The target was a bacterial plasmid pRiA4b Orf3-like domain-containing protein.

Target sequence: MTDQTYVFTAELVGFLGVRRTITIRDDMTLVDLHYALQSALDWDDDHLYAFWLDGSFWASDDGHYMHPYHAASVDPPGKSACARLRDLGLTEGQQIAYEFDFERQWRVLLQLREIRAEAGSAVARCIEREGTPPPQYDGVAFDEDEASAQATVEFTALTYDEADAA

Starting minibinder sequence: MKEEYKEKIKELVEELKEKGVMEAVIIIQIILKNLDKHPDEEDFKELLKLAEELVRNPGSRKASKKLNKLMKKVIKRQ

This is the structural model for those sequences.
Amino acid sequence: MTDQTYVFTAELVGFLGVRRTITIRDDMTLVDLHYALQSALDWDDDHLYAFWLDGSFWASDDGHYMHPYHAASVDPPGKSACARLRDLGLTEGQQIAYEFDFERQWRVLLQLREIRAEAGSAVARCIEREGTPPPQYDGVAFDEDEASAQATVEFTALTYDEADAA
Amino acid sequence: MKEEYKEKIKELVEELKEKGVMEAVIIIQIILKNLDKHPDEEDFKELLKLAEELVRNPGSRKASKKLNKLMKKVIKRQ
């Protein structure tokens, strides 16, 4: 097996100086990249998201990959984030747009900085951090329960979507 | 009875679209498609309650989180 490691830089749009660098093995999925971004930016995974491989938010109707439940819900079915990175035809230097939370519109510009020929860790990793992002939820005055809420990664949801994709 | 819930929820979805609450609309529609195939009265009641709350307070983080949890619940039950 000649697995490769993809190295992405991630810049939070609108917040100068907030950058992350993520390594991820090419047999992992856009769902895995989503989780790595969530962890790197300290976001709770409680919203929809999408990726645009041409780097343009909402500019291409047929160029984006969606949260698996969203992709399964449209007719005809949309492209799912369960797709493996190696199957996407990515090239070094390619920009990928990522939006999380379609109301707040957290936008991240990714760049595939490097494809390393050697197998990396089986776990996506944030290897560089610059800047502090704003809190995910800021300025909400009337919903006290959310201050203590914890988002959990739904392992069953990932397993469910992976099984459907197969 | 489920048709009454469905009809009311669809009306609330149109109100949410007018308010520009795109993510909530998408999630409610995901839940409705699941419930159309696998009806559950308690889930319809919860969805109605959350849709009503989101119409009253489109920025409610509590309602949005519960809506996301309901989506995961109805899909996992399958």

All structures and effects on binding described here were computed rather than measured.

The first design combined E23R, I26K and I30F in helix 2 of the binder. E23 had hydrogen-bonded to the target's H47 and to the backbone of L48, F102 and E103, while I26 lay against target L48, H70 and F102, and I30 against Y69, H70 and S73. The result was a large predicted loss, and the starting design remained the running best. The variant could not be placed reliably on the target. Long cationic side chains may have suited this partly hydrophobic surface poorly, but the three effects could not be separated.

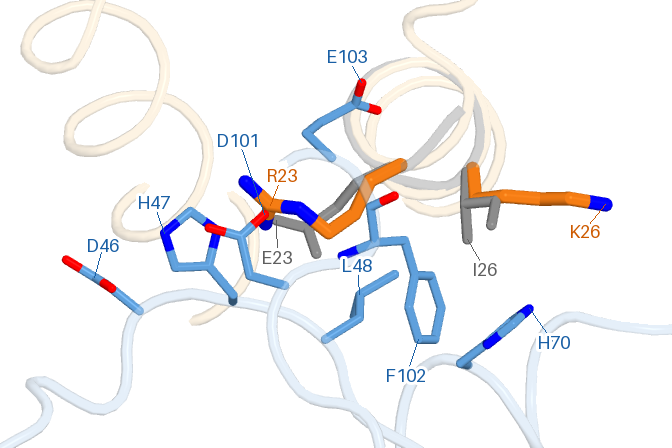
E23R and I26K, overlaid on the earlier pose near target H47, L48, H70 and F102, with old side chains in gray, new ones in orange and target residues in blue. Here and below, any dashes link polar atoms that lie close in one sampled model; a bond that most other predictions lack is treated as absent in the text.

S60R altered a binder loop residue that had no lasting contact with the target. Predicted affinity was essentially unchanged, and the mutation was not kept. Although the binder shifted, arginine found no steady partner either, which probably explains the indifference.

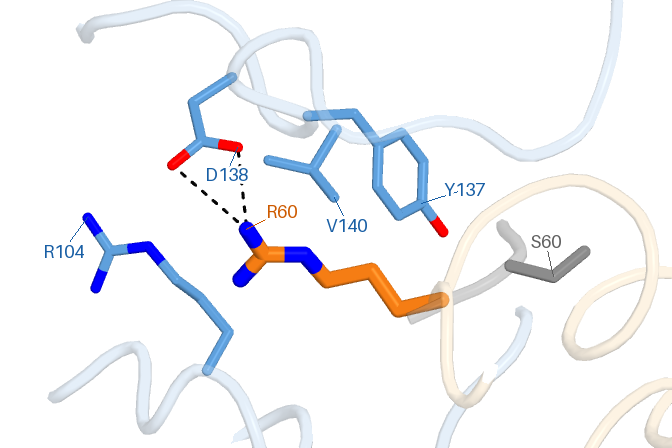
S60R near target R104, Y137 and D138, with the old binder overlaid on the new pose.

E23Q replaced the carboxylate that bonded to target H47 and the nearby backbone with a neutral amide of similar size. That carboxylate had also lain close to the like-charged target D101. This design came out far behind the start in the prediction. Glutamine kept the hydrogen bonds and added one to D101, while binder R61 moved near the like-charged target R104. These contacts hardly account for so large a loss, though a charged carboxylate may accept hydrogen bonds from histidine and backbone amides more strongly than glutamine can.

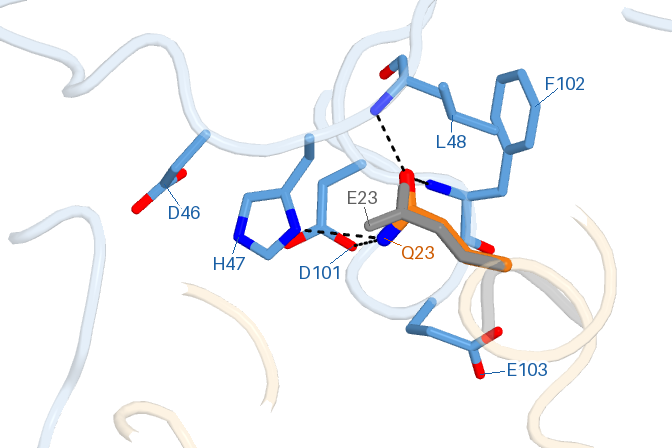
E23Q among target H47, L48, D101, F102 and E103.

E23T put a short, branched side chain in place of the same glutamate, which had bridged the target loops carrying H47 and F102. Predicted affinity fell steeply relative to the start. No reliable bound arrangement emerged, plausibly because threonine had neither the reach nor the charge of glutamate.

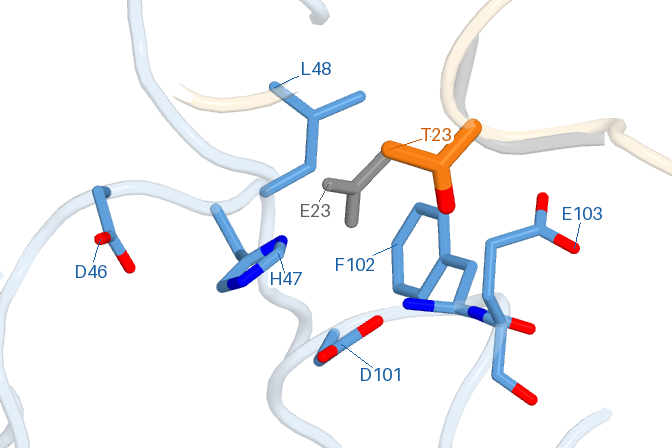
E23T overlaid on the earlier pose, beside target H47, L48 and F102.

In helix 4, N68F replaced an asparagine that had rested against target D46 and hydrogen-bonded to its backbone. The design was a better predicted binder and became the running best, so F68 was carried forward. The ring lay against both D46 and H47 of the target. The binder also repositioned, so that its K65 left target Y137 and its K72 lost a hydrogen bond to the backbone of target D45. Broader packing by the ring appeared to outweigh the interactions given up.

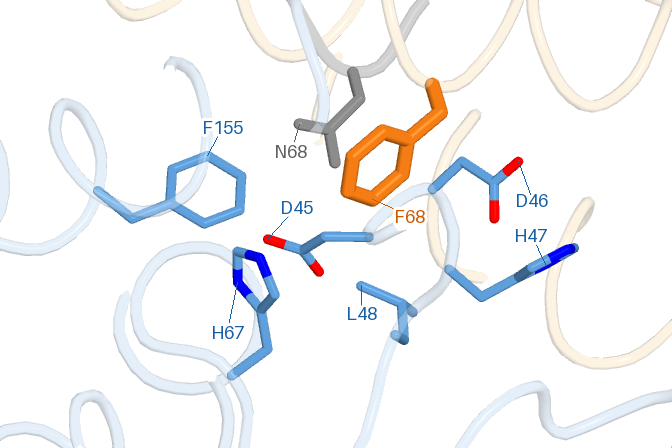
N68F beside target D45, D46, H47 and H67.

K62R changed a helix 4 lysine that, in the new running best, leaned on target F142. The prediction placed the two designs about level, and lysine was retained. Arginine made no persistent contact, suggesting that the contact with F142 had contributed little.

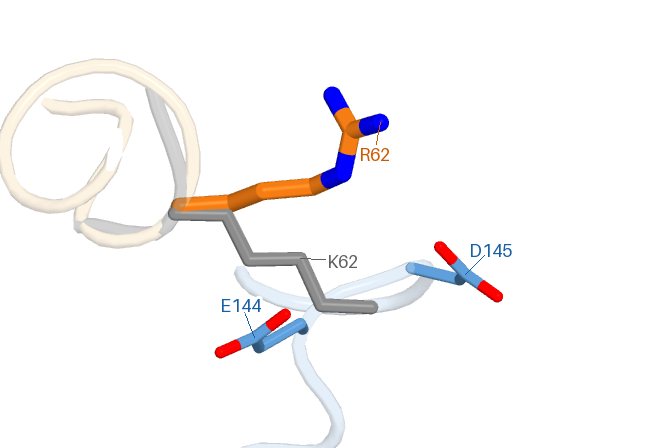
K62R near target E144 and D145, with the old binder overlaid on the new pose.

The next design carried I30Y, K62G and F68Y. On the target, I30 had touched Y69, H70 and S73, K62 had touched F142, and F68 had covered D46 and H47. Together the mutations were expected to reduce affinity greatly, and none was kept. In a shifted pose, Y30 exchanged target H70 for A72, G62 only grazed F142, and Y68 kept its packing while adding a hydrogen bond to target H67. Binder R61 gained a hydrogen bond to target H47 and a salt bridge to D101. The bulk at position 30 or the helix-weakening glycine may have offset these additions, but no single cause was isolated.

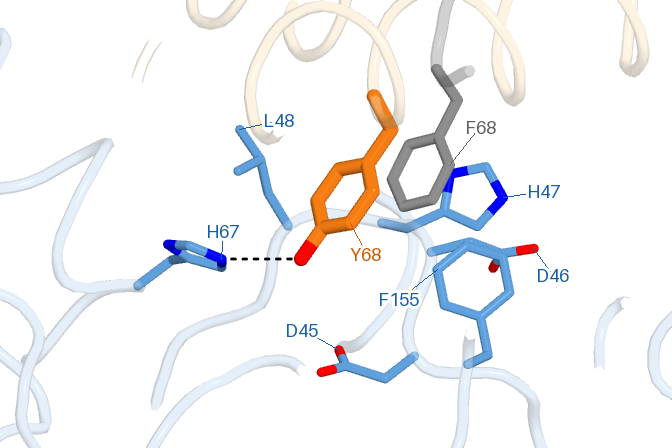
F68Y beside target D46, H47 and H67.

I27Y, K62I and K65R were then introduced together. I27 had sat against target L48 and K62 against F142, whereas K65 only brushed target D46 and D145. This was a much poorer predicted binder than the running best. Y27 still met L48, I62 lay against target E144 and D145, and R65 formed salt bridges with target D44, D46 and D143, but binder I30 lost its contact with target H70. One possible reading is that the larger residue at position 27 disturbed the seating of helix 2, a cost that the salt bridges did not repay.

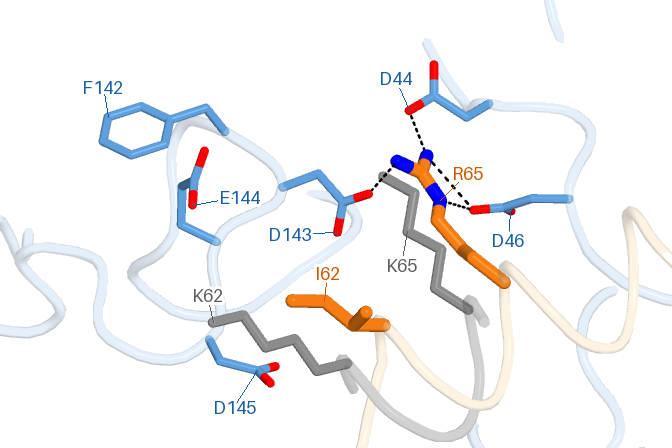
K65R and K62I near target D44, D46, D143, E144 and D145.

K72F replaced a helix 4 lysine that made only glancing contact with target Y69. Predicted affinity fell, and the lysine stayed. Phenylalanine did settle against Y69, so the contacts did not explain the loss. Removing a positive charge near an acidic region of the target may have played a part.

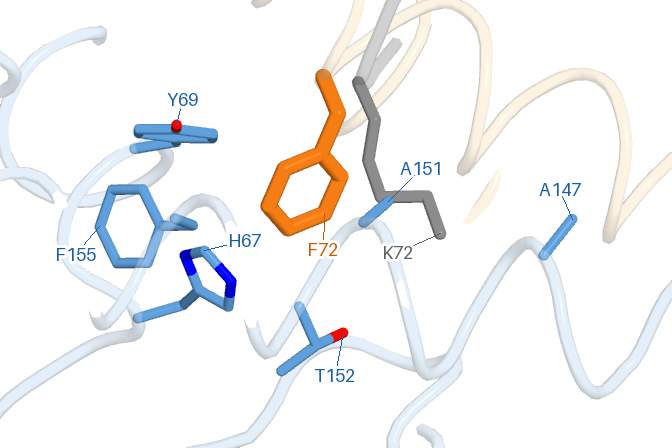
K72F near target H67, Y69 and F155.

K62V placed a small branched residue where lysine had met target F142. There was no appreciable predicted change, and the running best stood. Valine merely skimmed target E144, consistent with position 62 being peripheral to the interface.

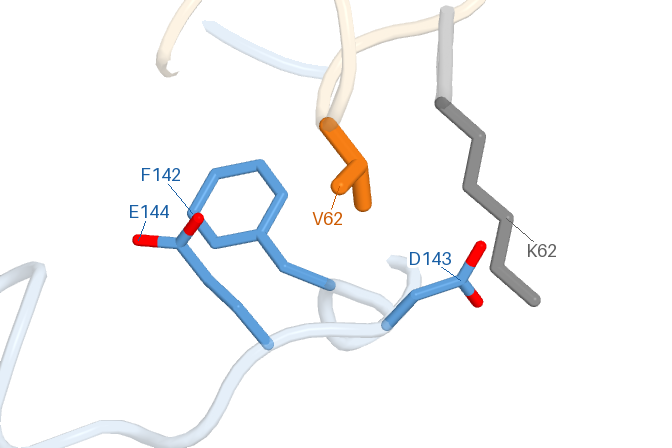
K62V near target F142, D143 and E144.

K65Y exchanged the lysine that lightly touched target D46 and D145 for an aromatic residue. The design came out neither ahead nor behind in the prediction and was set aside. Tyrosine lay against target D46, F142 and A147 and hydrogen-bonded to the A147 backbone. This packing may simply have balanced the loss of a favorable charge.

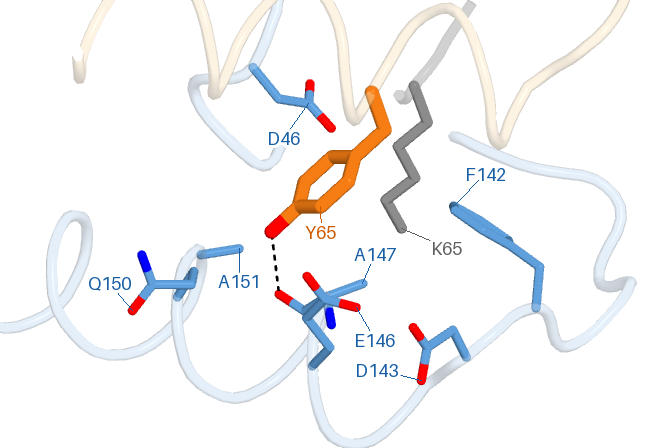
K65Y among target D46, F142 and A147.

Another design combined M22H, R61L and F68M. In helix 2, M22 had contacted target W58 and F102 and made a backbone hydrogen bond to target E103. In helix 4, R61 had rested on target Y137, and F68 on D46 and H47. The combination gave a predicted loss and was dropped. The binder moved and H22 had no stable contact, whereas L61 and M68 kept their predecessors' partners. Disengagement at position 22 was therefore a plausible cause, although removal of the ring at position 68 could also have mattered.

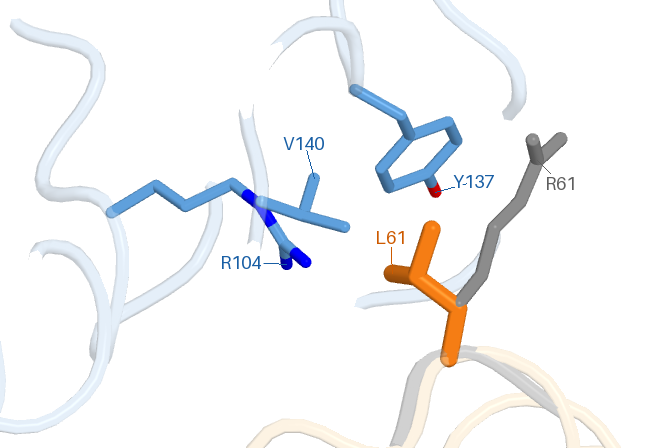
R61L near target R104, Y137 and V140, with the old binder overlaid on the new pose.

K33V, K72W and Q78Y were tested as a set. K33, in helix 2, had lain against target S73 and hydrogen-bonded to its backbone, K72 had scarcely reached target Y69, and the terminal Q78 had no regular partner. Predicted affinity fell far below that of the running best. V33 lost the hydrogen bond and retained only a faint contact with S73, W72 rested on Y69, and Y78 remained unengaged. The lost bond may have been costly, as may a second attempt at an aromatic residue at position 72, but their shares were unknown.

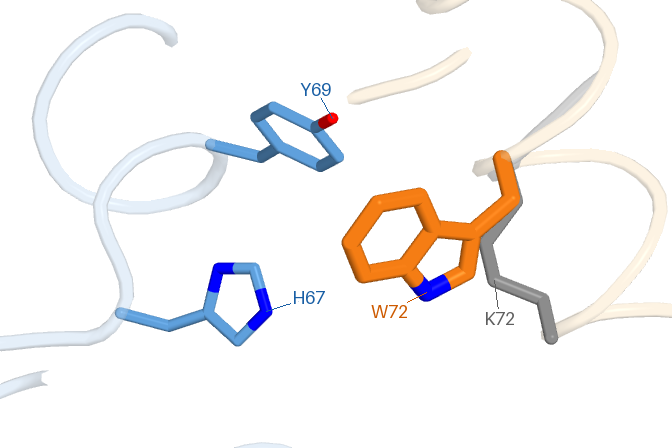
K72W near target H67 and Y69, with the old binder overlaid on the new pose.

E23M substituted a nonpolar side chain for the glutamate, which in the running best still bonded to target H47 and the backbone of L48 and F102. A large predicted loss followed, and glutamate was retained. In an altered pose, methionine occupied the same site and kept the backbone hydrogen bond to target E103, and binder K65 regained target Y137, but the side-chain hydrogen bonds were gone. Taken with the other replacements here, this suggested that the site required the carboxylate itself.

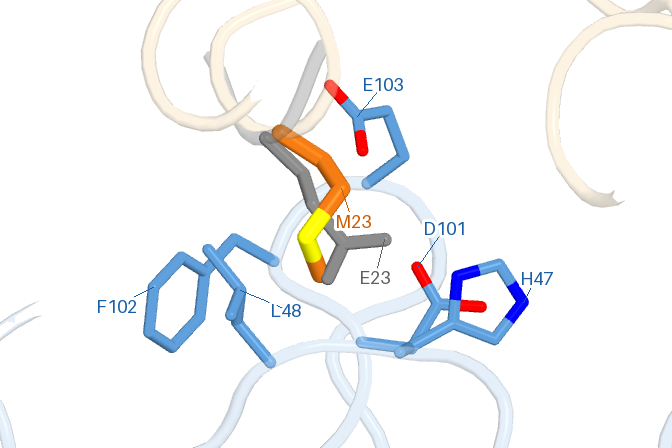
E23M among target H47, L48, D101 and F102, with the old binder overlaid on the new pose.

N57E, R61V and I75V were made together. N57 lay in a binder loop without sustained target contact, while in helix 4 R61 touched target Y137 and I75 touched target Y69. Predicted affinity rose, and this design became the running best. E57 remained unengaged and both valines kept the existing tyrosine partners. Elsewhere, binder K65 now lay against target D46 and Y137, and binder K72 against Y69. Smaller side chains may have let helix 4 sit closer, and removing R61 may have eased repulsion from target R104, but the gain could not be assigned to any one mutation.

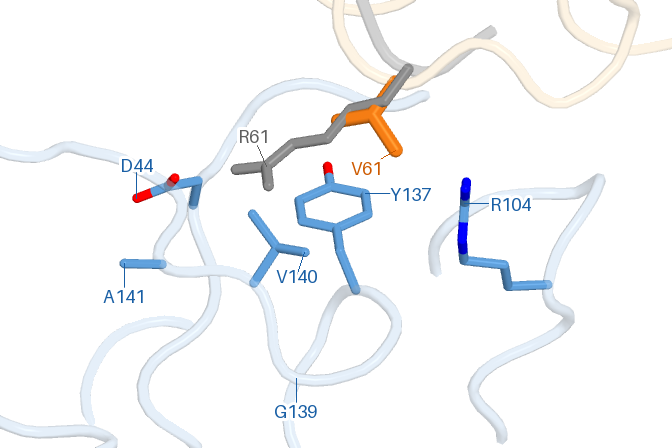
R61V near target R104, Y137 and V140.

This design, carrying N57E, R61V, N68F and I75V, was the best overall. Its interface was modelled with confidence, and it came out far ahead of the start in the prediction.

Final sequence: MKEEYKEKIKELVEELKEKGVMEAVIIIQIILKNLDKHPDEEDFKELLKLAEELVREPGSVKASKKLFKLMKKVVKRQ

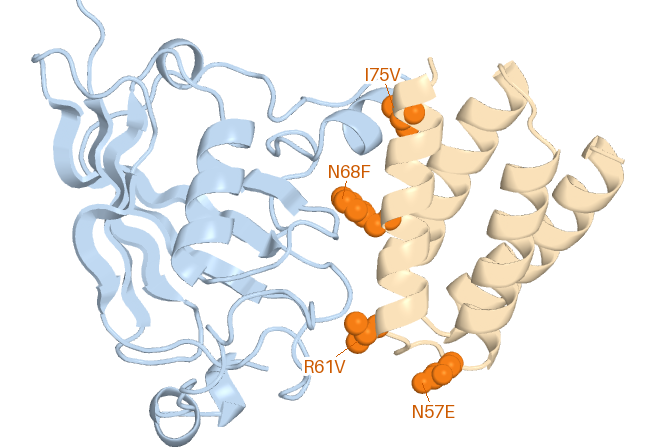
The final complex, with the target in pale blue, the binder in pale orange and the side chains changed by N57E, R61V, N68F and I75V as orange spheres.

Above all, the predictions favored a glutamate at binder position 23, hydrogen-bonded to target H47 and the backbone of L48 and F102. Despite the nearby target D101, every replacement tried was expected to reduce affinity greatly. Around this anchor, the favored helix 2 kept M22, aliphatic side chains at 26, 27 and 30 against target L48, H70, S73 and F102, and a lysine at 33 reaching the S73 backbone, although these positions were only changed in combination. On helix 4, the predictions favored phenylalanine at 68 against target D46 and H47, and M71 and K72 beside target Y69. Valines at 61 and 75, against target Y137 and Y69, were favored as a set with E57, whereas single mutations at 60, 62 and 65 made little difference. The predictions argued against replacing E23, against aromatic residues at 72 and, less certainly, at 27 and 30, and against assuming that extra hydrogen bonds or salt bridges make a better design.